Target, an SRPBCC family protein from Actinomycetota (the sequence may be one domain of it): MRWTNTLEIDTPIDLLWQVTMDVDALPSMTPTMSAVERLTPGELRPGSRVRIKQPAQPARVWTVTTADAPHRFVWQTKVGPATMVATHELTETERGTRNMLTLELTGPGSGLLGRLISGKITETLTTENAGFKRTAESLKS
Starting binder, a 66-residue minibinder: QSEEEERELIRILKALIAALRIYLKNNGEEPNEDPIWGGEEGSPAGEARFILMIAKQALAEILESQ

Backbone model:
């Protein structure tokens, strides 16, 4: 099951990429995250592990699978027996950068779980993308 | 058909809730609606509580809409 939220952000792509890579700042960008802990030191790269606490959920370890600056960042975690994959795709536009956030849920039980959480996921993606926009645009000016 | 799908979902949710409560009890865990906050990631009990909470919320919403 797959969910997408796309937002135009009035910032150069490299600045939005820096915001995206700054996962330690996620709790200050969005109320959907309450704590972030780096388990792998250094800059994010494939294999980097980040522990994230979200409200009303167990803490989860997200593992980076792609970090292709400045266009694509992918990481994943387990939700029960299923796998949740989050993708950030950044595309230059005439006025700034298009930020496309995608969540995809696959594996055992993903159909039922996806139906149960769909409304919350849609709300979370909208909230997080607005947080990226606010943060990136505040740094521009 | 939408009513039949909703009845099937209610049955599935009730069965899932019952199974998760049994699982937690059989593993010496308290069945409750609150997920584990902080600490242990990926614990079977923590995930079971999270799914139990979600299933109970979904069932309540379906029943209220009737």
């Amino acid at each position: 099951m797959r969910w997408t939220n796309t937002l135009e952000i009035d910032t150069p792509i490299d600045l939005l990429w820096q915001v995206t890579m700054d996962v330690d700042a996620l709790p200050s960008m969005t109320p959907t995250m309450s704590a972030v802990e780096r388990l792998t030191p250094g800059e994010l790269r494939p294999g980097s592990r980040v522990r994230i606490k979200q409200p009303a959920q167990p803490a989860r370890v997200w593992t980076v699978t792609t970090a292709d600056a400045p266009h694509r960042f992918v990481w994943q975690t387990k939700v029960g027996p299923a796998t949740m994959v989050a993708t950030h795709e950044l595309t230059e536009t005439e006025r700034g950068t298009r930020n496309m956030l995608t969540l995809e849920l696959t594996g055992p039980g993903s159909g039922l779980l996806g139906r149960l959480i769909s409304g919350k996921i849609t709300e979370t993606l909208t909230t997080e993308n607005a947080g990226f926009k606010r943060t990136a645009e505040s740094l521009k000016s | 058909q939408s009513e039949e799908e909703e009845r099937e979902l209610i049955r599935i949710l009730k069965a899932l809730i019952a199974a998760l409560r049994i699982y937690l009890k059989n593993n010496g865990e308290e069945p409750n609606e609150d997920p584990i906050w902080g600490g242990e990631e990926g614990s079977p009990a923590g995930e079971a509580r999270f799914i139990l909470m979600i299933a109970k919320q979904a069932l309540a919403e379906i029943l209220e809409s009737q």

The site on the target has two different halves. One is a helical patch, L112, L113, R115, L116 and I117, which is greasy apart from the positively charged R115. The other combines the strand residues R51, K53, R60, K78 and V79 with the loop residues P55 to A59 and G80, so basic side chains lie close to a proline-containing loop.

The starting binder met the helical patch with L13 and I54, from its first and second helices. Its loop placed P35 on A56, Q57 and P58, W37 on K53, and E41 against R51 in a salt bridge. From the second helix, E47 paired with R60 and its side chain hydrogen-bonded to the backbone of G80, while F50 lay on Q57 and P58 and M53 on A56.

The structures described here were computed, not measured, and every verdict on binding is likewise a prediction, resting on a score calculated from the modelled interface. Each mutant was compared with the best design so far, and its mutations were kept only if it was predicted to bind better.

The first mutant carried L9W, E47D and R49K. With all three swapped in, the binder was predicted to end up a stronger binder, and it became the best design so far. In helix 1, L9 had only grazed L112 and R115, whereas W9 lay firmly against L112, R115 and L116. D47 kept the salt bridge with R60 and the side-chain hydrogen bond to the backbone of G80, and residue 49 touched nothing steadily before or after. L16 gained L112, while L13 lost L116 and I54 lost I117. The larger aromatic surface of W9 may have helped, but the three mutations were not separated.

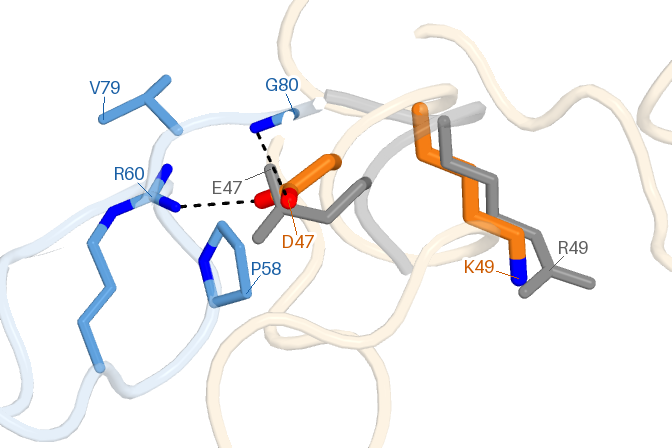
E47D and R49K on the binder, with target residues P58, R60, V79 and G80; the old side chains are gray, the new ones orange and the target's residues blue. These views use one predicted model apiece and draw its polar contacts as dashes; the description keeps to bonds found in a majority of the models.

The next mutant carried Q57E, in helix 2. Its predicted binding was on par with that of the best design so far, and the mutation was not kept. Q57 had made no steady contact with the target, and E57 did no more than graze K120. The charges are opposite, but so slight a contact probably adds little.

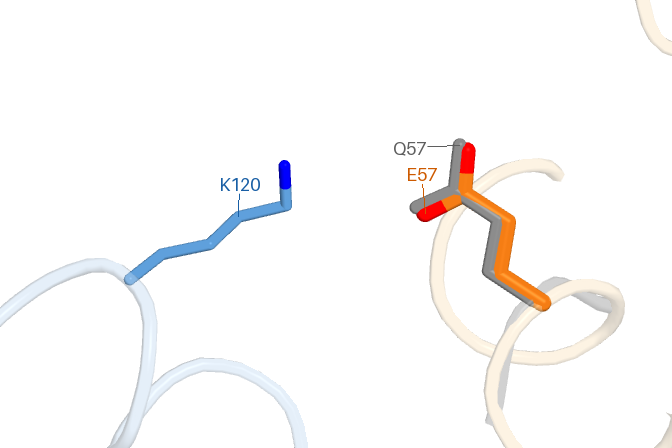
Q57E on the binder, with target residue K120.

A55E, also in helix 2, came next. This mutant was predicted to engage the target far less tightly than the best design so far, and it was set aside. A55 was a small side chain just touching L116 of the target. For E55 the model offered no placement that could be trusted, so its contacts cannot be described. A likely reason for the drop is that a longer, charged side chain suits a leucine surface poorly.

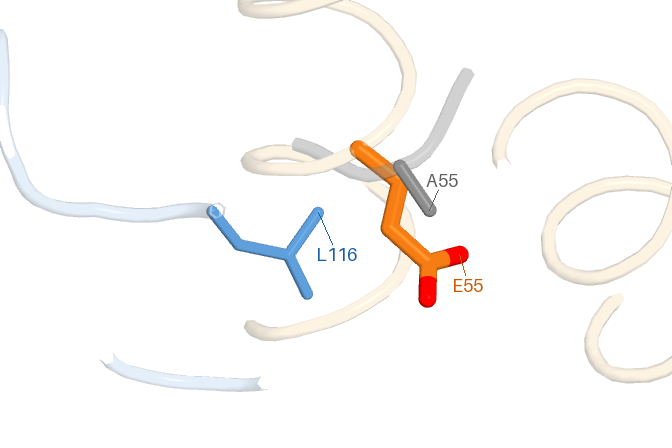
A55E on the binder, with target residue L116.

The fourth mutant paired E40R, in the loop, with F50L, in helix 2. It was predicted to bind the target much less strongly than the best design so far, so neither mutation was kept. E40 had lightly touched R51, and F50 had lain on Q57 and P58. Neither replacement could be placed reliably. R40 would bring positive charge towards a basic region and L50 would remove an aromatic ring; either could have contributed, and the pair does not show which mattered.

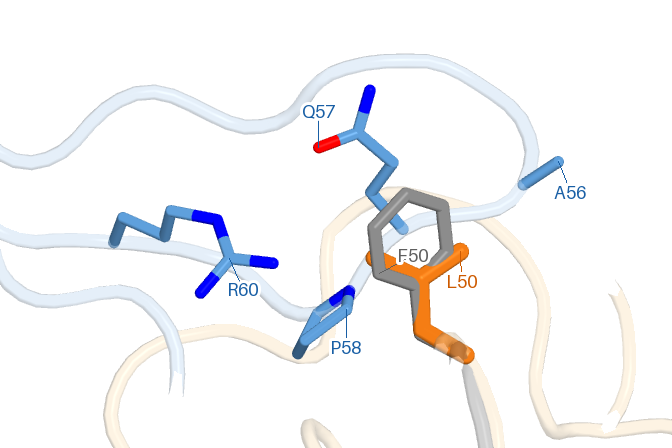
F50L on the binder, the mutant laid onto the earlier design's pose, with target residues A56, Q57, P58 and R60.

L16E, in helix 1, was then tried alone. The mutation was predicted to make the binder looser than the best design so far, and it was dropped. L16 had rested on L112, one greasy side chain against another. The position of E16 was too uncertain to read contacts from, but a charged group is an unfavorable partner for leucine, which probably explains the loss.

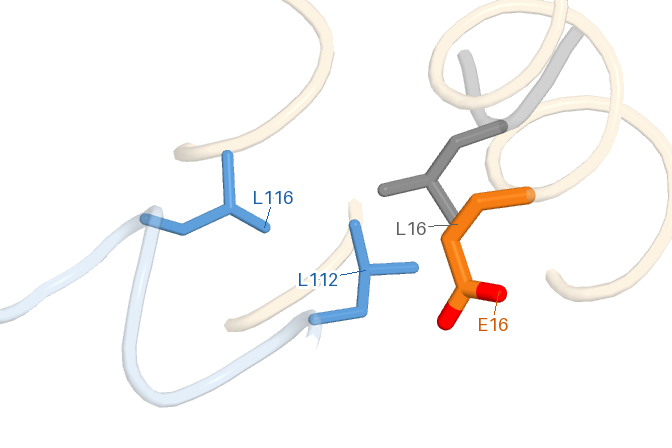
L16E on the binder, with target residues L112 and L116.

G42A changed a loop residue. With this mutation swapped in, the binder was predicted to be a stronger one, and it took over as the best design so far. G42 had only skimmed A59. A42 packed against P58 and R60, and its backbone formed a hydrogen bond with the backbone of A59. The added methyl group is small, yet it offers nonpolar surface that glycine lacks, which may account for part of the gain.

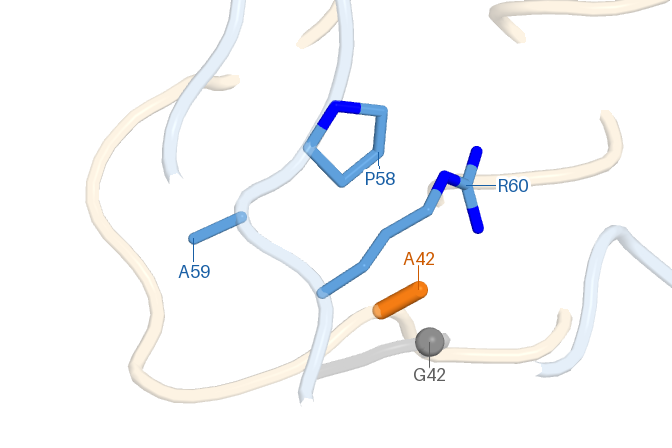
G42A on the binder, with target residues P58, A59 and R60.

E40V followed, at a loop position seen earlier. The mutant's predicted binding was on par with that of the best design so far, and E40 stayed. E40 had made slight contact with A59, while V40 packed on P58 and formed a backbone-to-backbone hydrogen bond with A59. The contacts looked fuller, yet the prediction did not move, and they do not explain why.

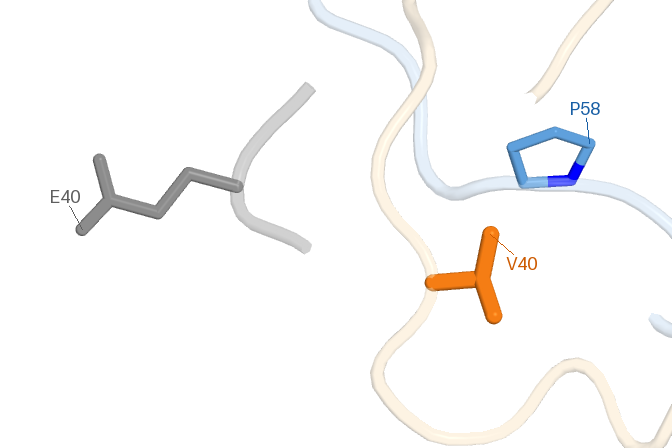
E40V on the binder, the old binder laid onto the new pose, with target residue P58.

The next mutant joined W9K, in helix 1, to W37Y, in the loop. It was predicted to engage the target far less tightly than the best design so far, and both tryptophans were retained. W9 had covered L112, R115 and L116, and W37 had lain on Q57 and P58. Neither new side chain had a dependable position. K9 would set a positive charge beside R115 and among leucines, a plausible cause of trouble, but the share owed to Y37 is unknown.

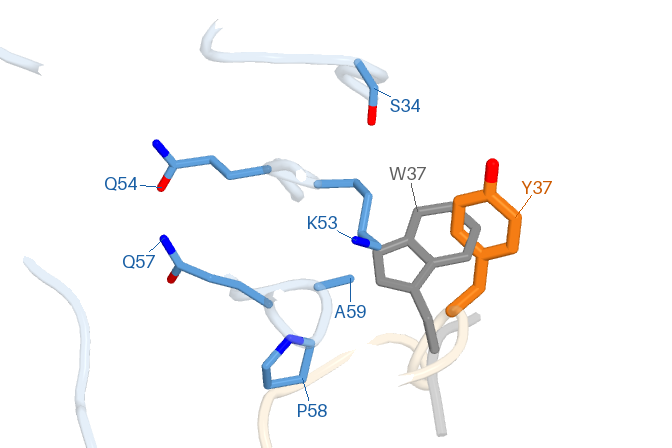
W37Y on the binder, with target residues S34, K53, Q54, Q57, P58 and A59.

W37F and G46A were made together. This mutant was predicted to bind the target more strongly than the best design so far, and both mutations were carried forward. F37 kept the packing on Q57 and P58, added A56, and made a hydrogen bond from its own backbone to K53. In helix 2, G46 had scarcely met P58, and A46 packed on it. Both changes increased nonpolar contact with the 56 to 58 loop, which fits the gain, though it cannot be divided between them.

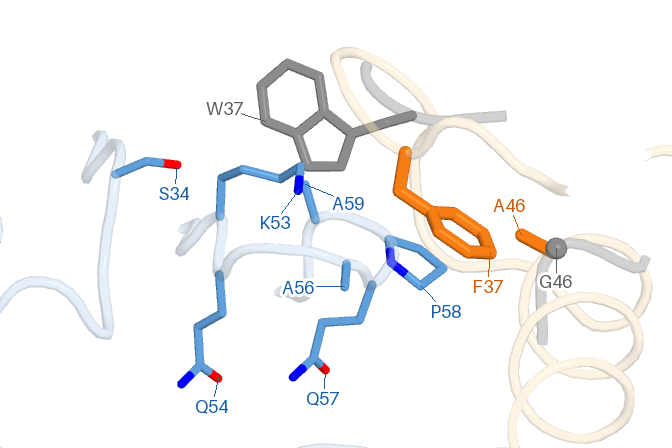
W37F and G46A on the binder, with target residues S34, K53, Q54, A56, Q57, P58 and A59.

I12W, in helix 1, was combined with A46P, in helix 2. The pair was predicted to make the binder much looser than the best design so far, and it was discarded. I12 had just reached L112, and A46 had packed on P58. The model could not settle either replacement. Proline tends to disturb helices, so P46 is a reasonable suspect, but W12 was changed at the same time.

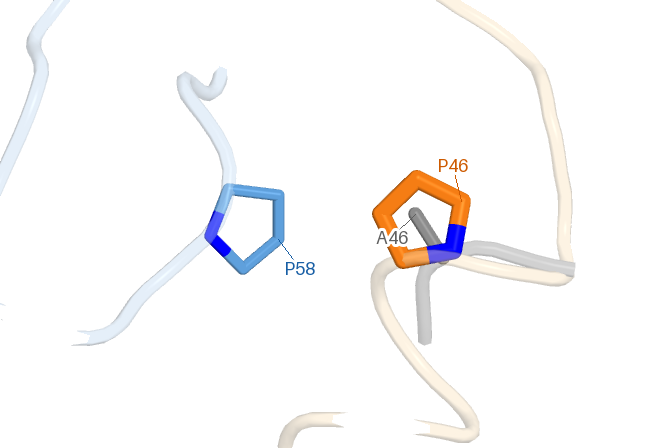
A46P on the binder, with target residue P58.

E41N and D47Y altered two acidic residues at once. With both swapped in, the binder was predicted to be a far weaker one, and the acids were kept. E41 had packed on R51 and formed a salt bridge with it; D47 had held R60 in another and hydrogen-bonded through its side chain to the backbone of G80. No trustworthy pose emerged for N41 or Y47. Both mutations take negative charge away from arginines, a likely reason for the large drop.

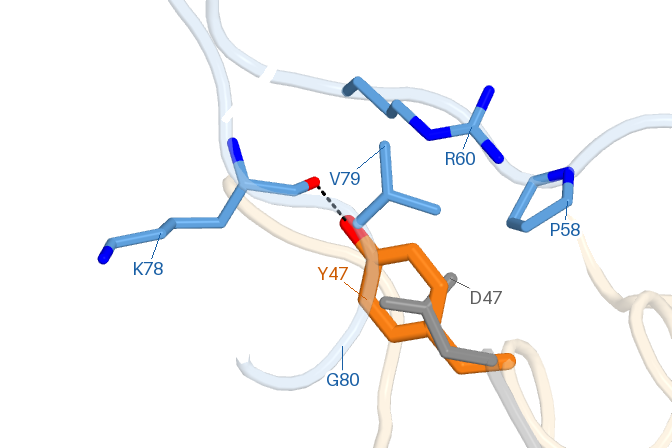
D47Y on the binder, with target residues P58, R60, K78, V79 and G80.

F50N returned to the helix 2 phenylalanine, this time alone. The mutant's predicted binding was weaker than that of the best design so far, and F50 remained. F50 had packed on A56, Q57 and P58, whereas N50 kept only P58. Nearby, F37 lost its backbone hydrogen bond to K53 and its packing on A56 and Q57, turning to V36 and E37 of the target, and I51 gained L113. A small polar side chain probably cannot replace the ring's nonpolar surface.

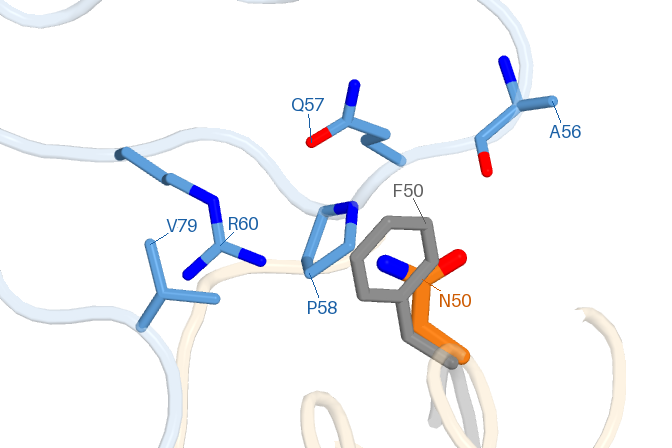
F50N on the binder, with target residues A56, Q57, P58, R60 and V79.

Q57E was tested again on the improved design. The mutant was predicted to engage the target as tightly as the best design so far, and Q57 stayed in place. Neither Q57 nor E57 made steady contact with the target, which fits the lack of change.

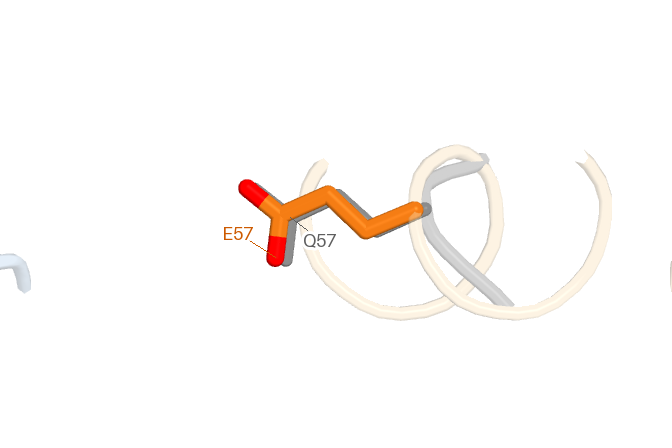
Q57E on the binder, with no target residue close enough to be drawn.

A triple mutant brought E41Y and A42I, in the loop, together with A58T, in helix 2. It was predicted to bind the target much less strongly than the best design so far, and none of the three was kept. E41 had its salt bridge with R51, which Y41 only grazed. I42 packed on P58 and R60 but lost the backbone hydrogen bond that A42 had shared with A59. Residue 58 touched L116 lightly in both forms. F37 also left K53, A56 and Q57 for A35, R51 and A59. Loss of the negative charge facing R51 is one likely factor, though the mutations were not tested apart.

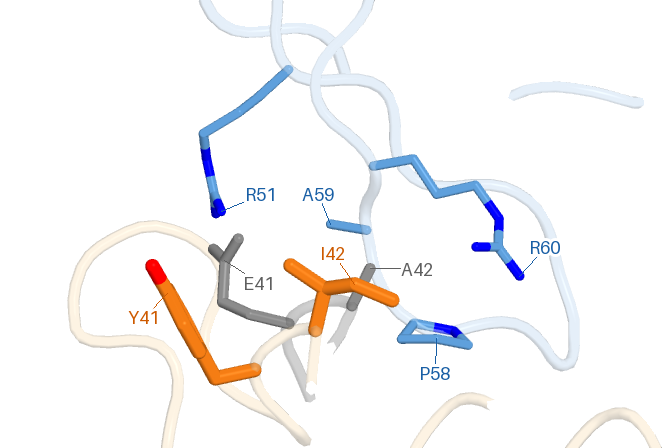
E41Y and A42I on the binder, with target residues R51, P58, A59 and R60.

I36D changed a single loop residue. The mutation was predicted to make the binder tighter than the best design so far, and it was adopted. I36 had no steady contact with the target. D36 formed a salt bridge with K53, a hydrogen bond from its backbone to K53, and one from its side chain to the backbone of A56. F37 gave up its own backbone hydrogen bond to K53, and D47 gained packing on V79. A negative charge beside a lysine is the simplest explanation for the improvement.

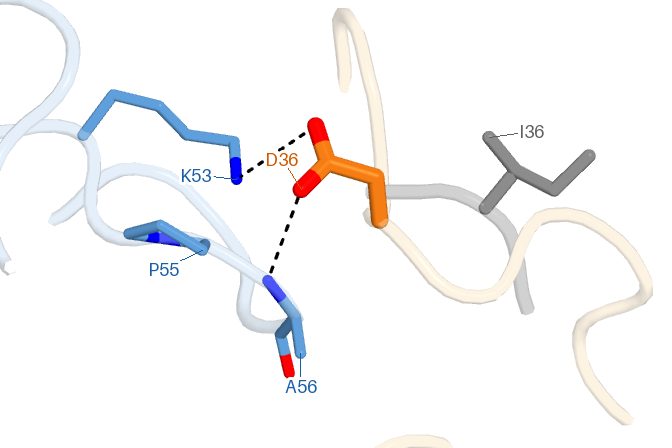
I36D on the binder, with target residues K53, P55 and A56.

G39N, in the loop, was paired with I54V, in helix 2. With both in place, the binder was predicted to bind just like the best design so far, which was left unchanged. Residue 39 made no steady contact as glycine or asparagine, and V54 packed on L116 as I54 had. Similar contacts plausibly gave a similar result.

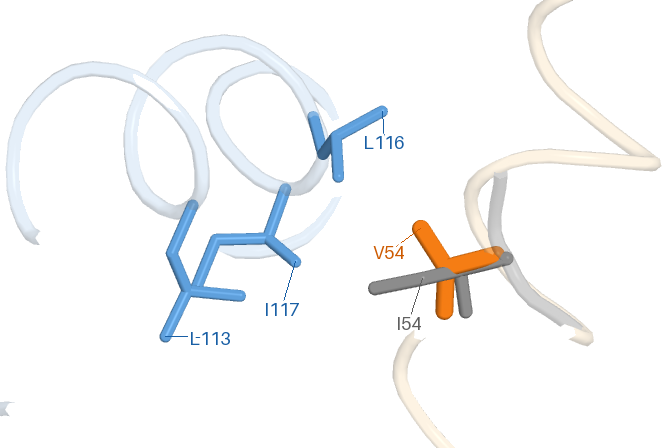
I54V, from the mutant that also carried G39N, with target residues L113, L116 and I117.

I54V was then made by itself. Its predicted binding was on par with that of the best design so far, and I54 was retained. V54 again packed on L116. Valine is slightly smaller than isoleucine but just as nonpolar, which probably explains why the exchange cost nothing.

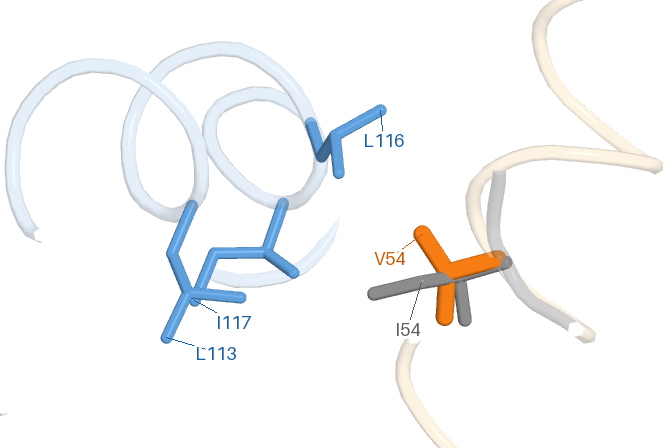
I54V alone on the binder, with target residues L113, L116 and I117.

The best design overall was therefore the I36D mutant, which also carried L9W, E47D, R49K, G42A, W37F and G46A. It was predicted to bind far more strongly than the starting binder. Its sequence is: QSEEEEREWIRILKALIAALRIYLKNNGEEPNEDPDFGGEEASPAADAKFILMIAKQALAEILESQ

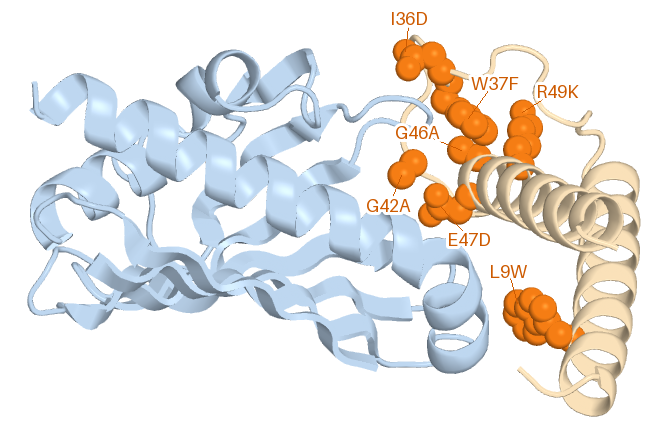
The whole final complex, with the target in pale blue, the binder in pale orange and the side chains that differ from the start shown as orange spheres.

Taken together, the predictions favored a binder that answers each half of the site in kind. Against the target's L112 and L116, they favored nonpolar side chains: leucine at 16, isoleucine or valine at 54, and small alanine at 55. Glutamate was predicted to be costly at 16 and at 55. Tryptophan at 9 covered this patch and R115, although it was only ever changed alongside other residues.

Against the basic strands, they favored acids: D36 facing K53, E41 facing R51, and D47 facing R60 and G80. The gain at 36 came from a single mutation, whereas the losses at 41 and 47 came from combined ones, so the cost of each is less certain.

Against the target's A56, Q57 and P58, they favored aromatic and small nonpolar surface. Phenylalanine at 50 was preferred to asparagine, and leucine there fared badly alongside E40R. Phenylalanine at 37 and alanine at 46 improved the prediction as a pair. Alanine at 42 improved it alone, while the larger isoleucine appeared only in a failing triple mutant. Proline at 46 is best avoided on general grounds, though it was tested only with I12W.

Position 57 accepted glutamine or glutamate, and position 40 glutamate or valine, with no predicted difference, so changes there offered little to gain.